The target is the flagellar protein FliJ from Bacillota.

Target sequence: MSKFIYRMQSILNLKYKLEEQVKMEFAAARMRLDEEEEKLRCLFERKASYEEEGRRLRGHNLNVQDILDNKNAILQMGDYIVNQKIEVRRAEDELERKRQKLQEIMQERKVQEKLREKAFEEFMKEENSAESKEVDELTSYTYGRRRR

Starting minibinder: EDIPIKEALRALKKAVRRASKRSSSAAEFLQAVIKGLEKLMDKFDSEDDEESIEFVEKLPDAIVERLDDNDDIDLEDFSELLLDAIDDVLEDAS

This is the structural model for those sequences.
Amino acid sequence: MSKFIYRMQSILNLKYKLEEQVKMEFAAARMRLDEEEEKLRCLFERKASYEEEGRRLRGHNLNVQDILDNKNAILQMGDYIVNQKIEVRRAEDELERKRQKLQEIMQERKVQEKLREKAFEEFMKEENSAESKEVDELTSYTYGRRRR
Amino acid sequence: EDIPIKEALRALKKAVRRASKRSSSAAEFLQAVIKGLEKLMDKFDSEDDEESIEFVEKLPDAIVERLDDNDDIDLEDFSELLLDAIDDVLEDAS
Repeated sequence: MSKFIYRMQSILNLKYKLEEQVKMEFAAARMRLDEEEEKLRCLFERKASYEEEGRRLRGHNLNVQDILDNKNAILQMGDYIVNQKIEVRRAEDELERKRQKLQEIMQERKVQEKLREKAFEEFMKEENSAESKEVDELTSYTYGRRRR
Repeated sequence: EDIPIKEALRALKKAVRRASKRSSSAAEFLQAVIKGLEKLMDKFDSEDDEESIEFVEKLPDAIVERLDDNDDIDLEDFSELLLDAIDDVLEDAS
């Protein structure tokens, strides 16, 4: 029979929608990590620029205030880098949480699909059993008429 | 009217509002809702009265329909859509 209806099909459909949502959130978390890593790279480049300027200042026209201002800028970049590394780690942790969530919901969806498969197998067993009883009844009726 | 199914749906509304405030993402919220719906469907299985089962099975479809109509929804909008879907099912039960 082509009348198999899975009682929990609507739940399975929601689990498909959940999987789509988590894939989107995972992609967004990946983009967030890429952005934070780019910020860190830029901070390292800025610090390197101040370090190069510091070498230039010590090689020319020694101005004590300019050398001190440059030293303070380098120290400030160090602080910014420490803070930005924290933001990168937070983005990495968020991405890992989304990856684990995606694995979890994919497994839950697969379990629901297996339950649907089992429900279909039980439906088919019941259909086959009903068909066998019909054949047995027909066979019994045919033999009875012949022997009478 | 089936009072136990209406009470269960109102309890689900309360749980949805609570989950909306606790969830940090739309995915976490939707997952909590699916678990609530699974519990509701387990409570009102095929051996309960046919009217209660029909209401329980209509709710996931109403949610899917509303999600299909909205591509980018933040968490607050998700909770509003789900609460509206529950209210629609409750009105049909009247």

Nothing here was measured: the structures and all effects on binding are a model's predictions.

The first mutant changed the binder's Asp61 to Glu, in its third helix, where the aspartate only grazed the target's Ser10. Predicted binding stayed about level, and the starting design remained the parent. Glutamate made the same marginal contact, so its extra reach apparently found no partner.

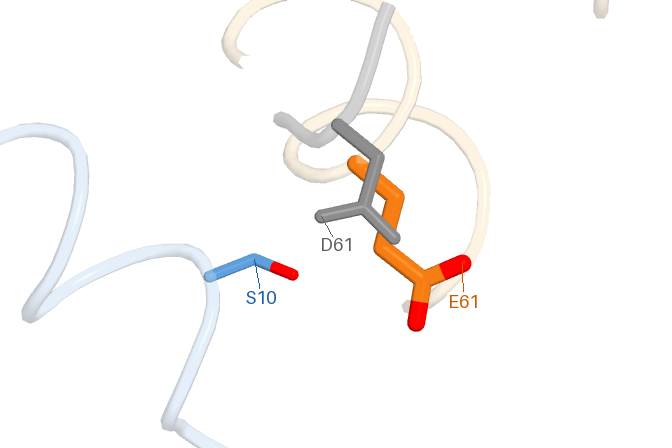
Asp61 to Glu near the target's Ser10, with the old side chain gray, the new one orange and target residues blue. The close-ups each come from a single predicted structure, whose polar contacts are dashed; some don't hold up in repeat predictions, and the text doesn't count them.

The next mutant combined Asp61 to Trp with Ser46 to Ala, at a second-helix position that brushed the target's Arg7. Neither gain nor loss was predicted. Tryptophan lay against the target's Gln9, Ser10 and Asn13, alanine made no lasting contact, and the binder's Asp45 paired with Arg7. Covering such polar residues with a ring may offer little.

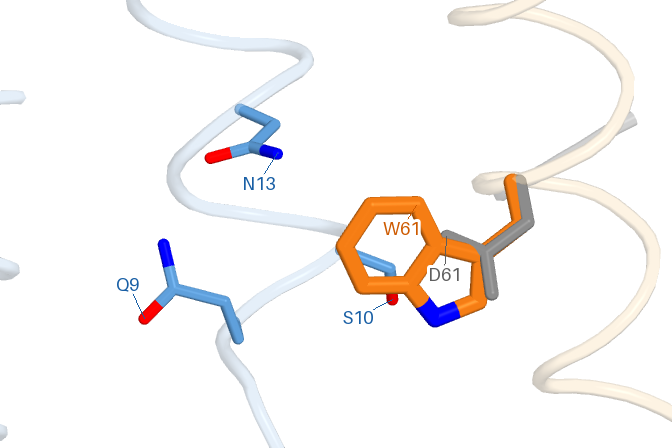
Asp61 to Trp, with the target's Gln9, Ser10 and Asn13.

Ala27 to Leu altered a residue near the start of the second helix whose backbone hydrogen-bonded to the target's Glu25. The result was a predicted loss. Leucine touched the target's Leu18, Val22 and Glu25, but the backbone bond disappeared, as did the contact between the binder's Ala26 and the target's Gln21. Its bulk probably held this end of the helix away.

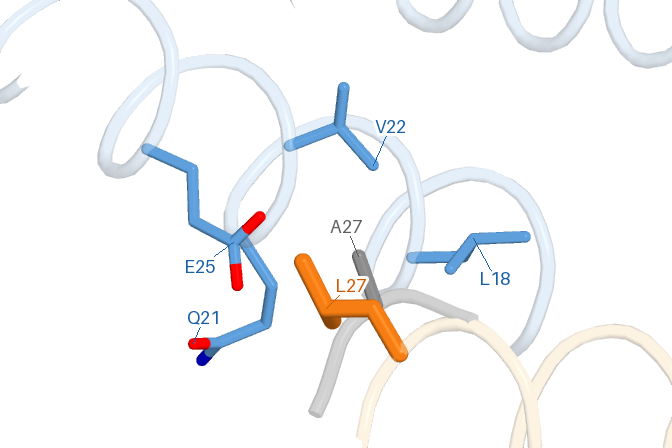
Ala27 to Leu, with the target's Leu18, Gln21, Val22 and Glu25.

Pro60 to Leu replaced a third-helix residue resting on the target's Ser10 and Leu14. The prediction hardly moved. Leucine also reached the target's Ile11, but the binder's Met41 lost touch with it, suggesting an even exchange.

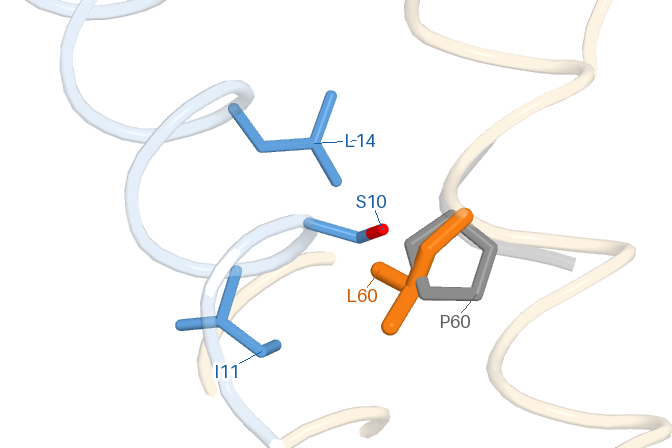
Pro60 to Leu, with the target's Ser10, Ile11 and Leu14.

Leu30 to Tyr and Glu38 to Ser were made together in the second helix. The leucine had packed against the target's Leu18, while the glutamate lay on its Ile11 and formed a salt bridge with its Lys15. A large predicted loss followed. Tyrosine spread across the target's Lys17, Leu18 and Gln21, and serine kept only a faint contact with Ile11. Hydrogen bonds from binder Ala27 to target Glu25 and from binder Gln31 to target Glu108 also vanished. Crowding by the ring, removal of the glutamate, or both could have been responsible.

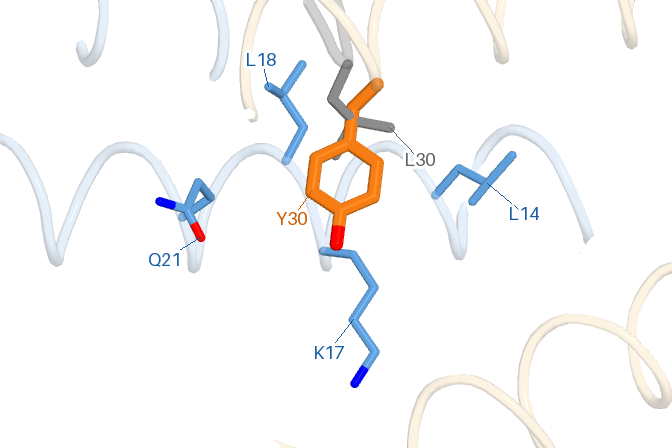
Leu30 to Tyr, with the target's Leu14, Lys17, Leu18 and Gln21.

Gln31 to Tyr was paired with Asp61 to Asn, beside the target's Ser10. The glutamine had touched the target's Leu18 and hydrogen-bonded to its Lys101, Glu104 and Glu108. This mutant was predicted to bind much like the parent. Tyrosine kept the bonds to both glutamates and packed more broadly, reaching the target's Ile105, which perhaps offset the missing bond to Lys101. Asparagine still only skimmed Ser10.

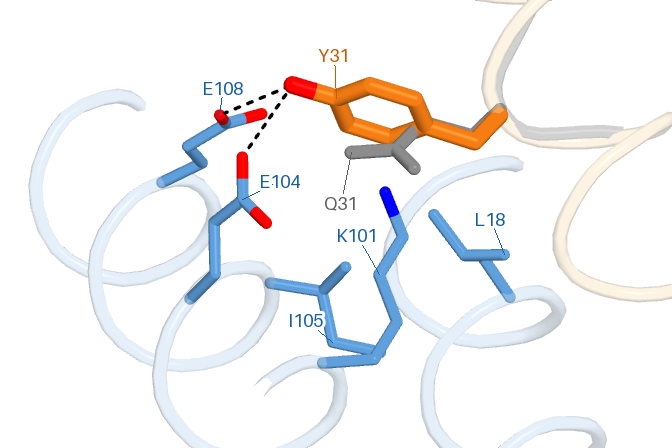
Gln31 to Tyr, with the target's Leu18, Lys101, Glu104, Ile105 and Glu108.

Ala26 to Ile and Pro60 to Tyr enlarged two residues, one lying against the target's Gln21 and the other against its Ser10 and Leu14. Together they brought a predicted loss. Both kept their partners and tyrosine added the target's Ile11, but the binder's Met41 left Ile11 and its Gln31 no longer bonded to the target's Glu108. The added bulk may have shifted the binder, though neither change could be singled out.

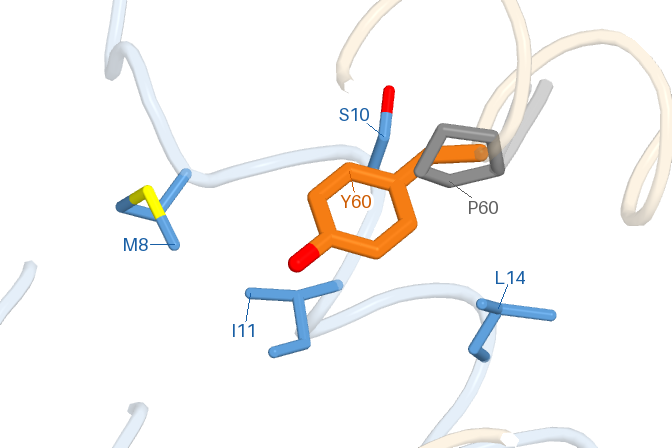
Pro60 to Tyr, with the target's Met8, Ser10, Ile11 and Leu14.

Ala27 to Gly removed the methyl group beside the backbone bond to the target's Glu25. The model predicted a gain, and this mutant became the parent. The bond survived, binder Gln31 reached target Ile105, and binder Asp45 paired with target Arg7. Those additions had also appeared with leucine here, so they could hardly explain the gain alone. More likely, having no side chain let the backbone settle comfortably against the target.

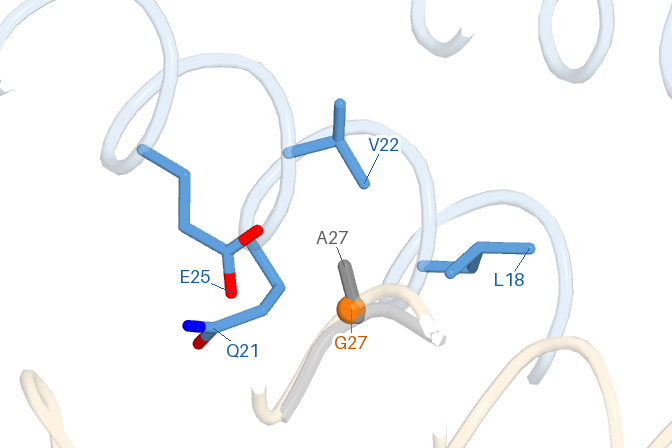
Ala27 to Gly, with the target's Leu18, Gln21, Val22 and Glu25.

Lys35 to Arg came with Glu50 to Asp. The lysine, in the second helix, had loosely approached the target's Glu104 and Glu108, and the glutamate, in the third, formed a salt bridge with its Arg7. No clear predicted gain or loss emerged. Arginine bridged to both target glutamates and aspartate held on to Arg7, but the binder's Gln31 gave up its bond to Glu104. The two neighbors may have competed for one carboxylate.

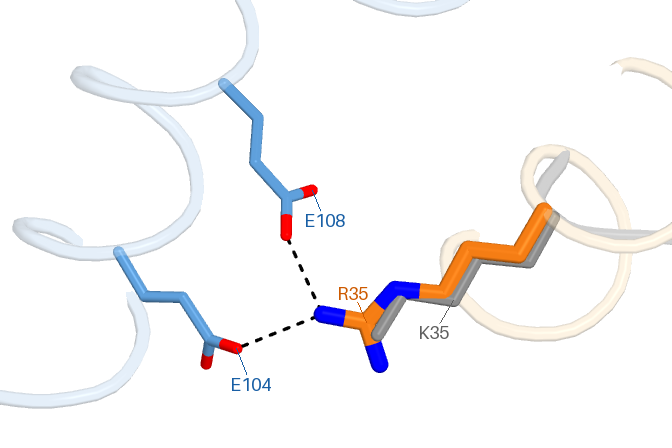
Lys35 to Arg, with the target's Glu104 and Glu108.

Asp61 to Asn was then made alone, at the fringe contact with the target's Ser10. Predicted binding was essentially unchanged. That contact stayed faint, and the binder's Pro60 slipped off the target's Ile11. The charge at position 61 seemed dispensable.

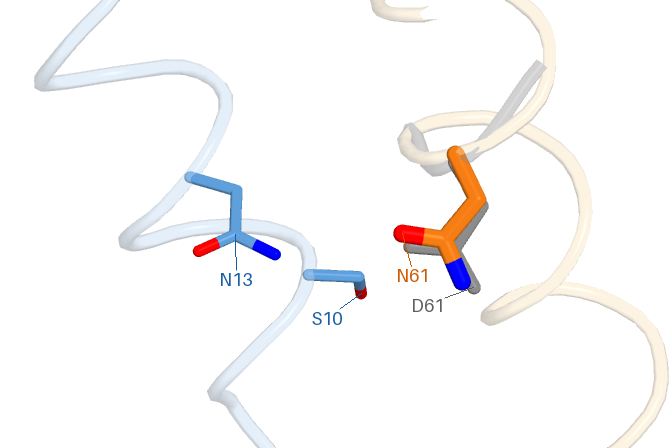
Asp61 to Asn, with the target's Ser10 and Asn13.

Glu50 to Asp, also on its own, shortened the side chain paired with the target's Arg7. The mutant drew level with the parent in the prediction. This time aspartate made no persistent contact, suggesting that the salt bridge contributed little, as is common for exposed ion pairs.

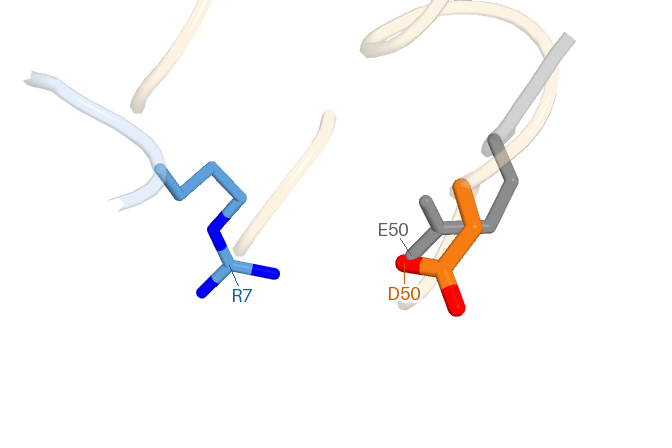
Glu50 to Asp, with the target's Arg7.

Ala26 to Val and Asp45 to Glu changed opposite ends of the second helix. The alanine had touched the target's Gln21 and, in this parent, bonded through its backbone to the target's Glu25; the aspartate paired with the target's Arg7. The outcome was a predicted gain, and both changes passed into the new parent. Valine kept only the Gln21 contact, and glutamate had no stable partner on the target. Binder Met41 also left target Ile11, and binder Val64 left target Asn13. These contacts did not explain the gain, and neither change could take the credit alone.

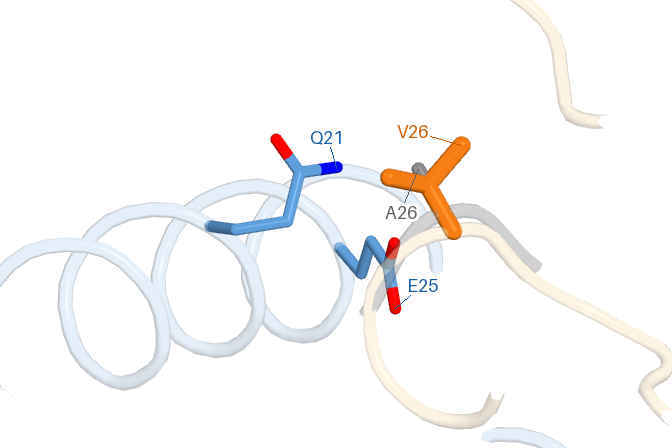
Ala26 to Val, with the target's Gln21 and Glu25.

Gln31 to Arg put a charge on the residue that packed against the target's Leu18 and Ile105 and bonded to its Lys101, Glu104 and Glu108. The predicted effect was neutral. Arginine kept the packing and formed salt bridges with both glutamates, but it sat near the positive Lys101, and the binder's Lys35 lost its bridge to Glu108. Benefits and costs plausibly cancelled.

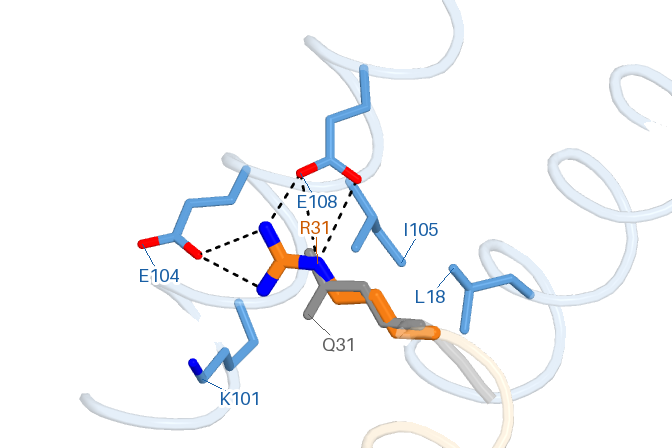
Gln31 to Arg, with the target's Leu18, Lys101, Glu104, Ile105 and Glu108.

Pro60 to Gln, over the target's Ser10, Ile11 and Leu14, was combined with Ser79 to Gln, at a fourth-helix position without regular target contact. Predicted binding held steady. Gln60 kept all three partners and hydrogen-bonded to the backbone of Ile11, while Gln79 stayed out of the interface. Nearby contacts were reshuffled, with binder Ile34 replacing binder Leu37 on Ile11, apparently to no net advantage.

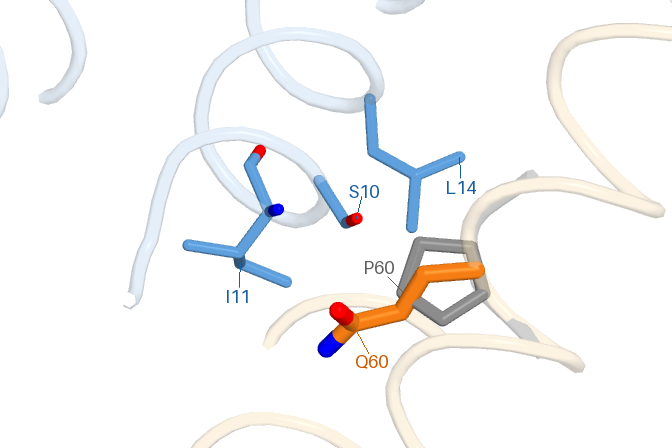
Pro60 to Gln, with the target's Ser10, Ile11 and Leu14.

Glu38 to Gln neutralized the residue that rested on the target's Ile11 and paired with its Lys15. There was no appreciable predicted loss or gain. Glutamine only brushed those residues and the target's Gln112, while the binder's Met41 returned to Ile11. The salt bridge therefore looked expendable. This cast more suspicion on Tyr30 in the earlier double mutant, although serine is much smaller than glutamine and was not cleared.

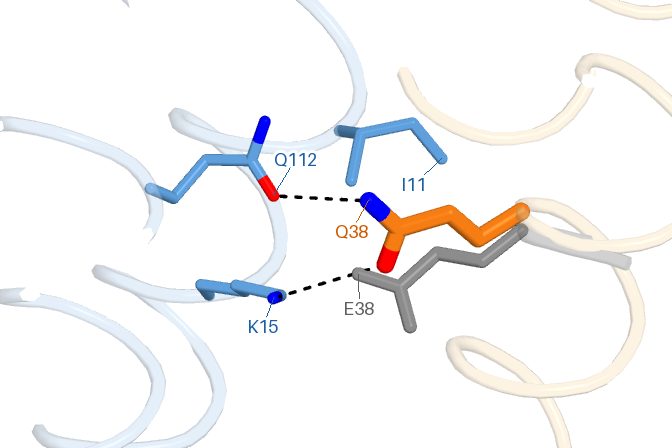
Glu38 to Gln, with the target's Ile11, Lys15 and Gln112.

Gln31 to Arg, amid the target's Lys101, Glu104 and Glu108, was repeated alongside Phe55 to Tyr, at a third-helix residue with no sustained target contact. The prediction again matched the parent. Arginine bridged the same glutamates close to Lys101, and tyrosine did not engage the target. Binder Lys35 lost target Glu108 and binder Ser25 lost target Lys98, so the new bridges again appeared to be a trade.

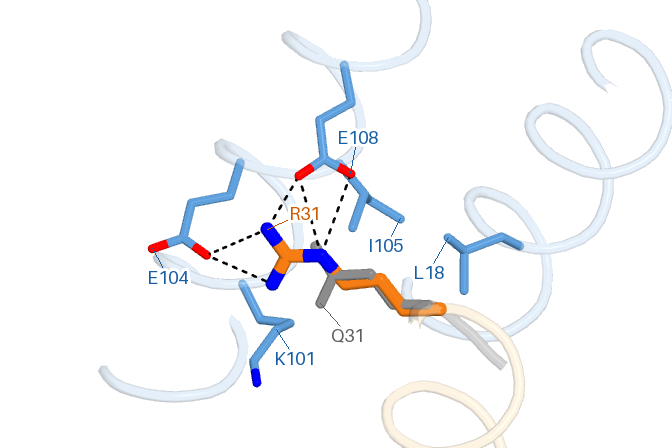
Gln31 to Arg in the double mutant, with the target's Leu18, Lys101, Glu104, Ile105 and Glu108.

The best design overall carried Ala26 to Val, Ala27 to Gly and Asp45 to Glu. It showed a predicted gain over the start, and its interface was modelled with confidence.

Final minibinder: EDIPIKEALRALKKAVRRASKRSSSVGEFLQAVIKGLEKLMDKFESEDDEESIEFVEKLPDAIVERLDDNDDIDLEDFSELLLDAIDDVLEDAS

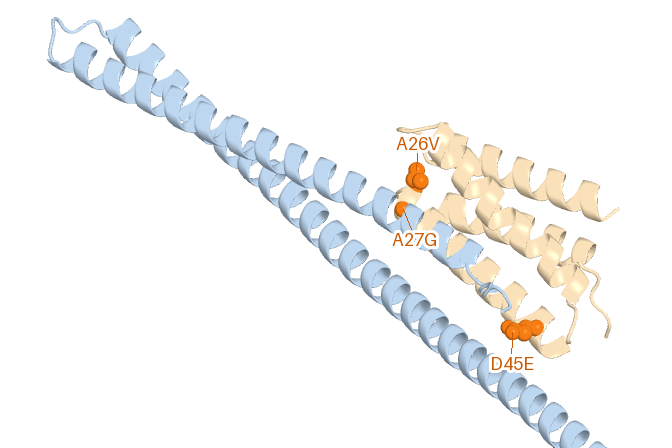
The final complex, with the target pale blue, the binder pale orange and the side chains that differ from the start as orange spheres.

The predictions favored a binder that covered the target's hydrophobic stripe of Ile11, Leu14 and Leu18 with aliphatic side chains, here Leu30, Ile34, Leu37, Ile63 and Val64, most of which were never varied. At binder position 27 they preferred glycine, with its backbone bonded to the target's Glu25. Valine next door on the target's Gln21 was favored in company with the binder's Glu45. Binder position 31 accepted glutamine, tyrosine or arginine, all able to pack against the target's Leu18 while donating hydrogen bonds to its Glu104 and Glu108.

Binder positions 60 and 61 tolerated several side chains, and adding or removing salt bridges around the rim generally made little predicted difference. The clearest thing to avoid was bulk at binder position 27. Tyr30 with Ser38, and Ile26 with Tyr60, were disfavored as pairs. Against this target, a close fit appeared to matter more than additional contacts.